# Substitutions in a minibinder against a Verrucomicrobiota RNA 2',3'-cyclic phosphodiesterase

The target was RNA 2',3'-cyclic phosphodiesterase from Verrucomicrobiota.

Target sequence: MFKRLFVGLELPEGSRHLFRKLDPQIKGLRWLPPEQLHLTMSFIGDVDAEHEEQLRGNLAQVRVSPFFLPITGVGAFGGERPSVVWAGVGKGHPHLFALHQHIQDAVLHAGLDPDLKPFHPHITLGRARGVSRAALKPFLRDYQESEFDLWKVTSFTLFSSRLTAEGSIYTVELRQELQ

Starting binder sequence: SAVEAFARFVRAMLQFLYEKGKGEDDPIYKALFALHVALQMWLSENDPEAPKSAEESDEKPEEQ

Predicted starting complex, target first:
């Protein structure tokens, strides 16, 4: 049995609903529902039950104190034909990067192969296909300096994901409190 | 970039120490861990180019 796993940070209930009304309603831009919003810490991919058990044990050993993370600004990945529109976290927080590193270690030490490229923390707000950067520029300009929320990060979550015709469905496999 | 290459080297040293049974209680491991965190923060702030990262992998359709 294989699960498609990733580790992410869940937004607080209040924060996840902030972005619904910001949808610029641009053709080709699919705005994500509040329940799908998260900050990805580690994408792992397909994992069997034996490696998942080891991973869960390693994640349970992670120790990073809770911290405040600003949610501020917006951007887009994909150059002139963006694929992702996101909300940023400013400069982030040292604990966010330490948590990311501990999580990546937990994955590596479970015999799995996470992406080790530099960490660019962000919250995906929408996914774009056939949308020019020019079409997004008014949205990006209007919200580039916005201070949306101050997020108290108190846990991280191991998710499994399933892709359906209507998008991804996320299932919580483990929620680990920060200590 | 030189900073990215250095961060990869520091990551490799952390893995080497881990395989020798070292962890957060070891002074050298602890120092390298902190250095790696600082390097990653610097890279995030100073190299904001549209990365092909875990976000893209999270979006890929499931293989059946």
């Amino acid at each position: 049995m294989f699960k498609r796993l990733f580790v992410g940070l869940e937004l607080p209930e209040g924060s996840r609903h902030l972005f619904r009304k910001l949808d610029p309603q641009i053709k080709g831009l699919r705005w994500l529902p509040p329940e799908q919003l998260h900050l990805t810490m580690s994408f792992i991919g397909d994992v069997d039950a034996e490696h998942e058990e080891q991973l869960r044990g390693n994640l349970a050993q992670v120790r990073v104190s809770p911290f405040f993370l600003p949610i501020t600004g917006v951007g887009a990945f994909g150059g002139e034909r963006p694929s992702v529109v996101w909300a940023g976290v400013g400069k982030g927080h040292p604990h966010l990067f330490a948590l990311h590193q501990h999580i990546q270690d937990a994955v590596l030490h479970a015999g799995l192969d996470p992406d080790l490229k530099p960490f660019h923390p962000h919250i995906t707000l929408g996914r774009a296909r056939g949308v020019s950067r020019a079409a997004l520029k008014p949205f990006l300009r209007d919200y580039q300096e916005s201070e949306f929320d101050l997020w108290k990060v108190t846990s991280f979550t191991l998710f499994s994901s399933r892709l359906t015709a209507e998008g991804s469905i996320y299932t919580v496999e483990l929620r680990q409190e920060l200590q | 970039s030189a900073v990215e290459a250095f961060a990869r080297f520091v990551r490799a040293m952390l893995q080497f120490l881990y395989e020798k049974g070292k962890g957060e209680d070891d002074p050298i491991y602890k120092a390298l861990f902190a250095l790696h965190v600082a390097l990653q923060m610097w890279l995030s702030e100073n190299d904001p180019e549209a990365p092909k990262s875990a976000e893209e992998s999270d979006e890929k359709p499931e293989e059946q």

Nothing was measured in the laboratory: all structures and effects were computational predictions.

## The binder's second helix and C-terminal segment

F33L made the starting design far less likely to bind, by the model. Phe33, in the binder's second helix, had rested against target Gln101 and His102, whereas the leucine variant could not be placed reliably. The site probably favored a broad aromatic ring, and Phe33 was kept.

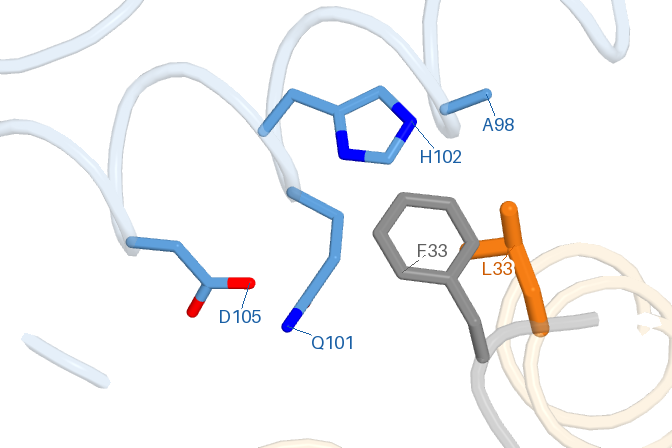
F33L beside target Ala98, Gln101, His102 and Asp105, with the old side chain gray, the new one orange and target residues blue. The close-ups each come from a single predicted structure, whose polar contacts are dashed; some don't hold up in repeat predictions, and the text doesn't count them.

P61E improved predicted binding and gave the new working design. Pro61, in the third helix, had no lasting partner. In a shifted pose, Glu61 hydrogen-bonded to target His38 and Thr40, lay against Phe43 and bonded to Arg4 through its backbone. A carboxylate plausibly suited this polar site, and removing proline may also have freed the backbone.

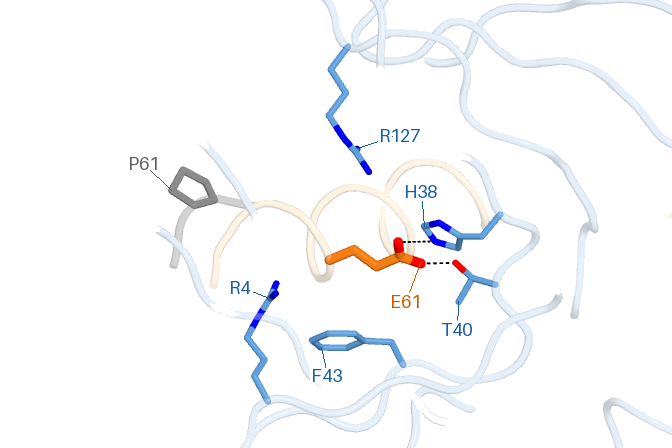
P61E near target Arg4, His38, Thr40 and Phe43, with the old binder laid onto the new pose.

With V37N+M41F+E63Q, predicted affinity fell sharply, and the design was dropped. Binder Val37 and Met41 had covered a largely nonpolar patch around target Pro94, Phe97 and Ala98, while binder Glu63 only grazed target Arg4. No dependable pose remained. A polar asparagine or a rigid ring may have disrupted the patch, but their effects were not separated.

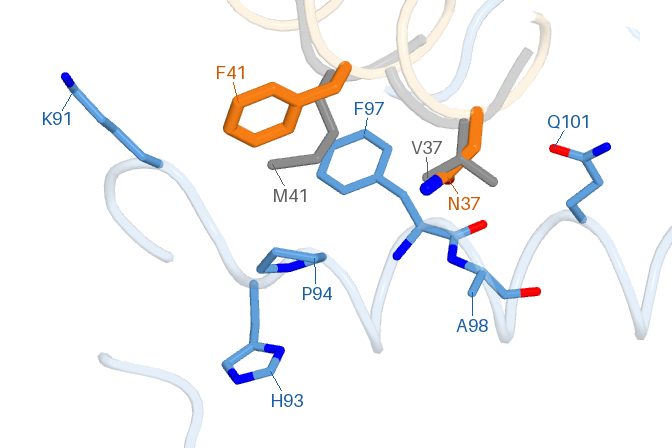
V37N and M41F near target Pro94, Phe97, Ala98 and Gln101.

K60Q weakened the modelled interaction and was not retained. Binder Lys60 had lain against target Phe43 and made a backbone hydrogen bond to Arg4. The pose moved, and glutamine met target Arg127 instead. The lost contacts apparently outweighed any relief from removing a positive charge near target Lys117.

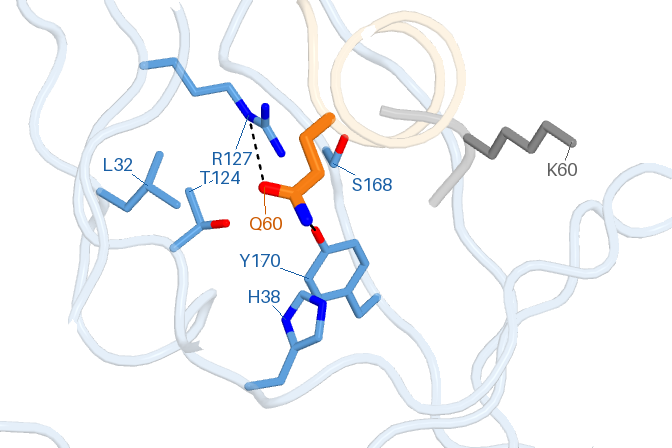
K60Q near target His38, Thr124 and Arg127, with the old binder laid onto the new pose.

## The surfaces around target Phe97 and Phe77

The predicted effect of S44T was strongly negative, so serine stayed. Ser44, in the second helix, had touched target Phe97. Threonine kept that contact and added target His120 and a hydrogen bond to the Phe119 backbone, while binder Arg11 lost target Leu116. These contacts did not explain so large a drop.

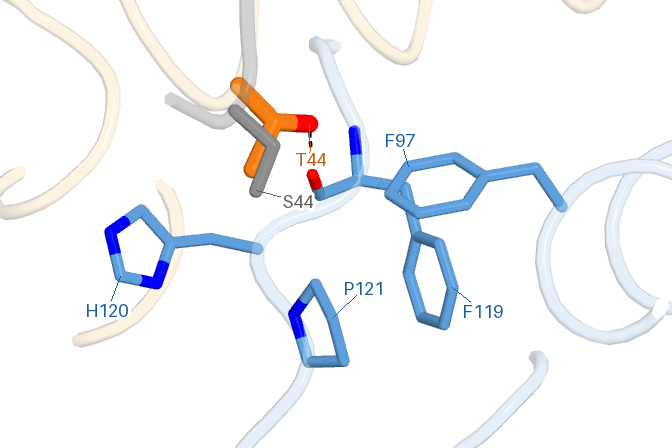
S44T with target Phe97, Phe119, His120 and Pro121.

E55R left predicted binding essentially unchanged and was not adopted. Glu55, in the third helix, had leaned on target Phe77 and hydrogen-bonded to Ser83 and the Gly78 backbone. Arginine touched all three without those bonds, and salt bridges formed elsewhere. A negative charge therefore seemed dispensable here.

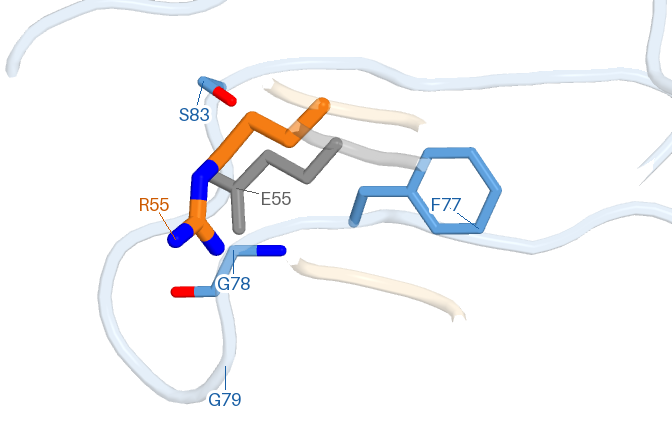
E55R with target Phe77, Gly78, Gly79 and Ser83.

Predicted affinity rose with Q15E+Q40S+P51E, and all three joined P61E in the working design. Gln15, in the first helix, had scarcely reached target His109. Glutamate hydrogen-bonded to it and contacted target Leu108, despite the like charge of nearby Asp105. Binder positions 40 and 51 kept their respective target partners, Phe97 and Phe77. Elsewhere, binder Ser44 bonded to the target Phe119 backbone, and binder Glu56 and Glu61 gained salt bridges to target Lys117 and Arg127, although binder Asp58 lost its bridge to Arg127. No single substitution could be credited.

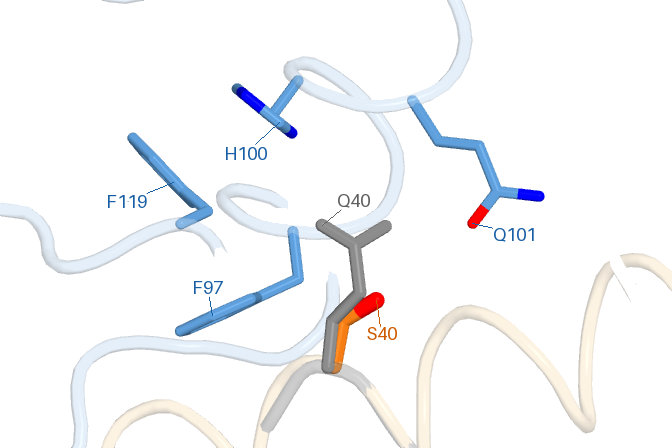
Q40S with target Phe97, His100, Gln101 and Phe119.

## The acidic stretch of the third helix

E56D+E61P+E62L reduced predicted binding and was discarded. As the pose shifted, binder residue 56 traded its salt bridge with target Lys117 for one with Arg127. Pro61 gave up the glutamate's bonds to target His38 and Thr40 and met Leu163. Leu62 lay against target Arg4, without the former bridges to Arg30 and Arg127. The result was consistent with the earlier benefit of Glu61, without isolating it.

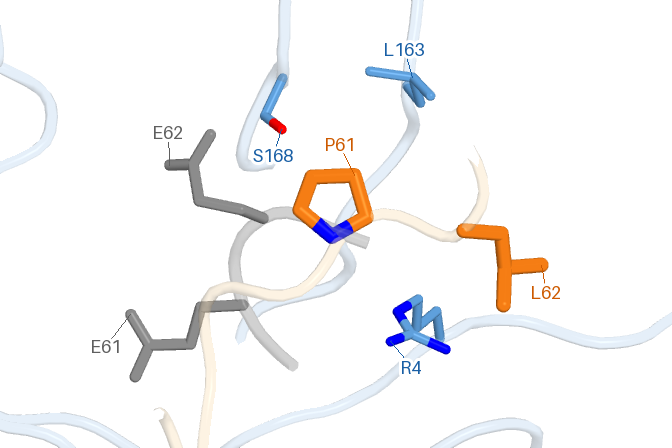
E61P and E62L near target Arg4, Leu163 and Ser168, with the old binder laid onto the new pose.

The modelled interaction got weaker with E55D, which was set aside. Aspartate still touched target Phe77 but hydrogen-bonded to His122 in place of Ser83, and the binder's second helix lost some contacts. Since arginine had been tolerated, reach probably mattered more than charge at position 55.

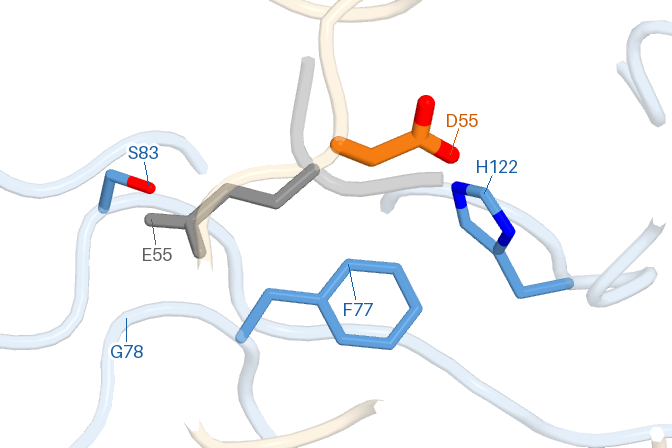
E55D with target Phe77, Gly78, Ser83 and His122.

## The target-facing side of the second helix

S44F had a neutral predicted effect and was not carried forward. The ring gave up serine's hydrogen bond to the target Phe119 backbone but spread across Lys91, Phe97, His120 and Pro121, perhaps in compensation. Bulk alone thus could not account for the threonine result. Branching next to the helical backbone was a possible cause.

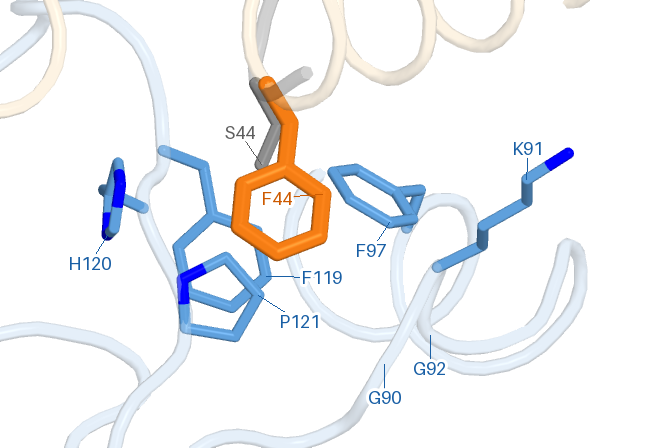
S44F with target Lys91, Phe97, His120 and Pro121.

Y29N+M41F+E49F lowered predicted affinity and was rejected. Binder Tyr29 had only brushed target Asp105, and neither Asn29 nor either residue at position 49 held a steady contact. Phe41 stayed on target Phe97 but exchanged Pro94 for Lys91. Flexible methionine may have fitted this patch better, although the other substitutions could have disturbed the binder's own fold.

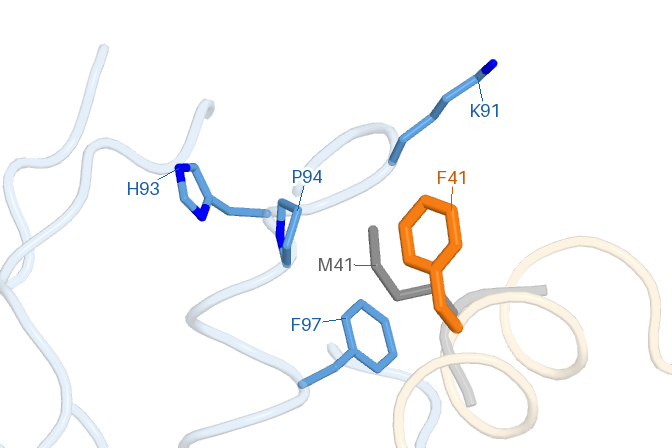
M41F with target Lys91, His93, Pro94 and Phe97.

With H36Y, the binder was about as likely to bind, by the model, and histidine was kept. Tyrosine remained against target Gln101 but lacked histidine's hydrogen bond to it, suggesting that this bond was not essential.

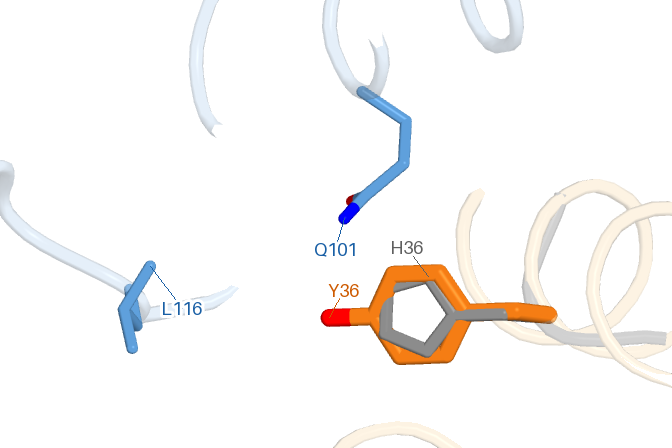
H36Y with target Gln101 and Leu116.

V37Y+E49L+E51R greatly reduced predicted binding and was abandoned. Binder Val37 had sat against target Phe97 and Ala98, binder Glu51 had touched target Phe77, and Glu49 had no stable partner. The variant's placement was uncertain. Both designs that replaced Val37 lost a reliable pose, hinting at a need for a small nonpolar side chain, but both carried other substitutions.

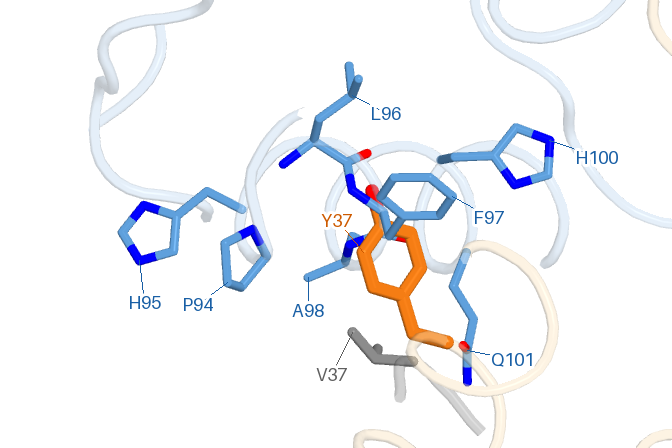
V37Y near target Pro94, Phe97, Ala98 and Gln101, with the variant laid onto the earlier design's pose.

## The tail and the flanking helices

Q64D made no appreciable difference to predicted affinity and was not kept. Either side chain at the binder's C terminus touched target Leu163, whose nonpolar side chain offered no partner for the added charge.

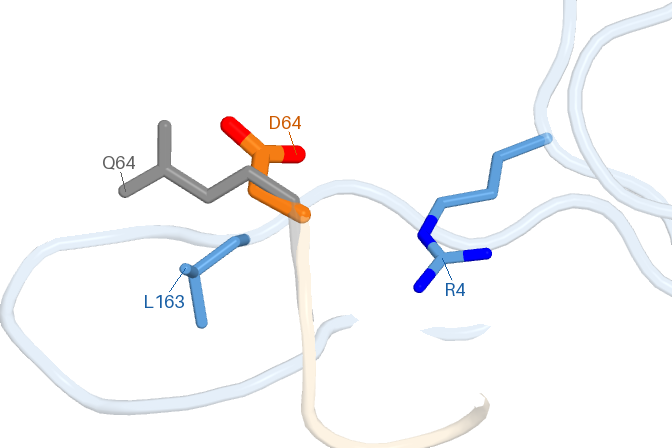
Q64D with target Arg4 and Leu163.

For E4K+E51G+D58P the predicted effect was negative, and the working design stood. Binder residue 4 still met target Pro118, but Gly51 hardly reached target Phe77. Pro58 kept a backbone bond to target Arg127 while losing aspartate's hydrogen bonds to His122 and Thr124 and its contact with Val84. These losses, or the tendency of glycine and proline to destabilize helices, could have been responsible.

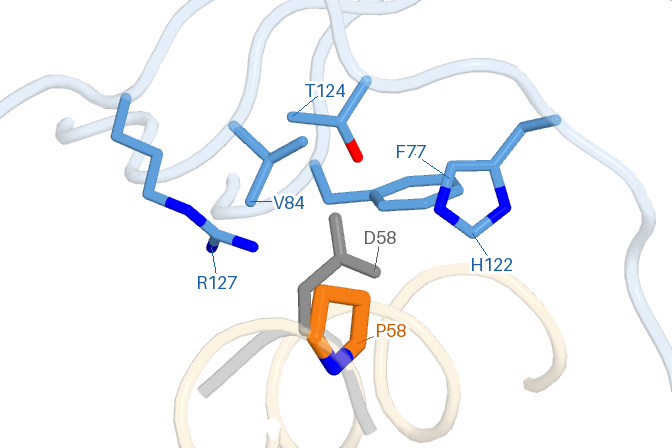
D58P with target Val84, His122, Thr124 and Arg127.

The modelled interaction held roughly steady with R11Q+E45N+E62S, which was not adopted. Salt bridges to target Asp105, Lys91, Arg30 and Arg127 disappeared from these positions. Instead, Gln11 hydrogen-bonded to target Gln101, Asn45 bonded to the target Lys91 backbone, and Ser62 stayed against target Arg127. The new polar contacts may have offset the lost charge pairs.

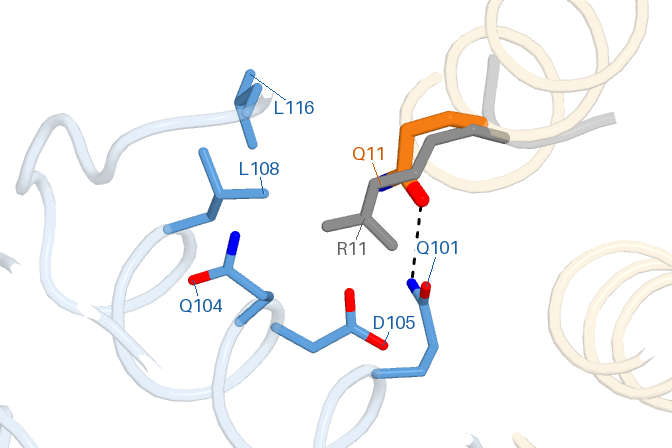
R11Q with target Gln101, Asp105, Leu108 and Leu116.

E56D alone left predicted binding about the same, and glutamate was retained. The shorter acid preserved the salt bridge to target Lys117. This suggested that the earlier decline with E56D+E61P+E62L depended on position 61, position 62 or both.

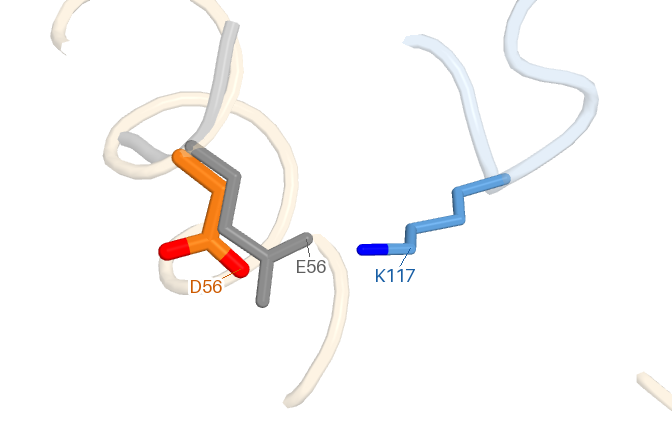
E56D with target Lys117.

Predicted affinity barely moved with A54M, which was not taken up. Ala54, in the third helix, had contacted target Phe77 and His120, and methionine also reached Trp86 and His122. Losses elsewhere, including the bridge from binder Glu61 to target Arg127, may have cancelled any gain from the extra packing.

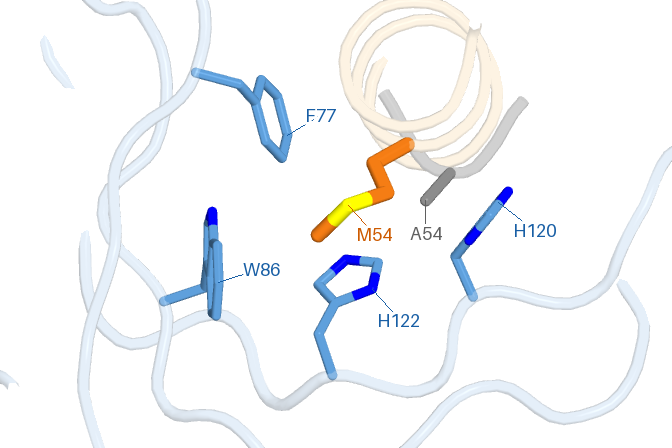
A54M with target Phe77, Trp86, His120 and His122.

## The interface as a whole

The best design carried Q15E+Q40S+P51E+P61E. By the model, it was far more likely to bind than the starting design, and its interface was predicted with confidence.

Final binder sequence: SAVEAFARFVRAMLEFLYEKGKGEDDPIYKALFALHVALSMWLSENDPEAEKSAEESDEKEEEQ

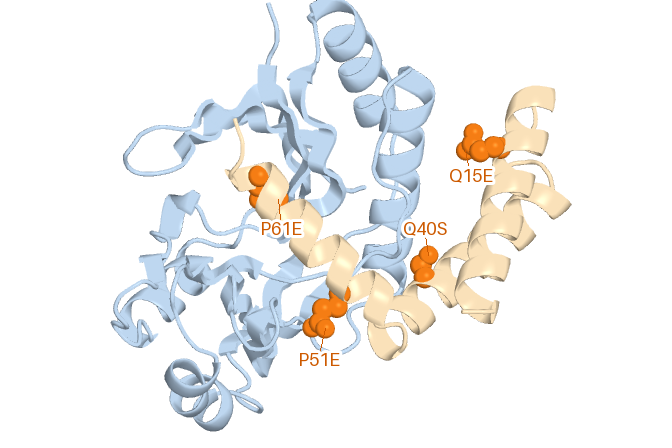
The final complex, with the target pale blue, the binder pale orange and side chains that differ from the start shown as orange spheres.

The predictions favored a binder that engaged two regions. Against the target helix bearing Phe97, Gln101 and His102, they favored aromatic Phe33 and, less certainly, compact nonpolar Val37 and flexible Met41. At the polar site around target His38, Thr40 and Arg127, they favored glutamate at binder position 61, the only substitution to raise predicted affinity on its own. Nearby, they preferred Lys60 to glutamine, a long side chain of either charge at 55, and possibly Asp58. Binder Glu15, Ser40 and Glu51 were supported only as a group.

The predictions disfavored leucine at binder position 33, aspartate at 55 and threonine at 44, where serine and phenylalanine both served. Combinations that replaced Val37 or Met41, or put proline or glycine into the third helix, also fared poorly. Enlarging residue 44 to phenylalanine or residue 54 to methionine covered more of the target but brought no predicted gain.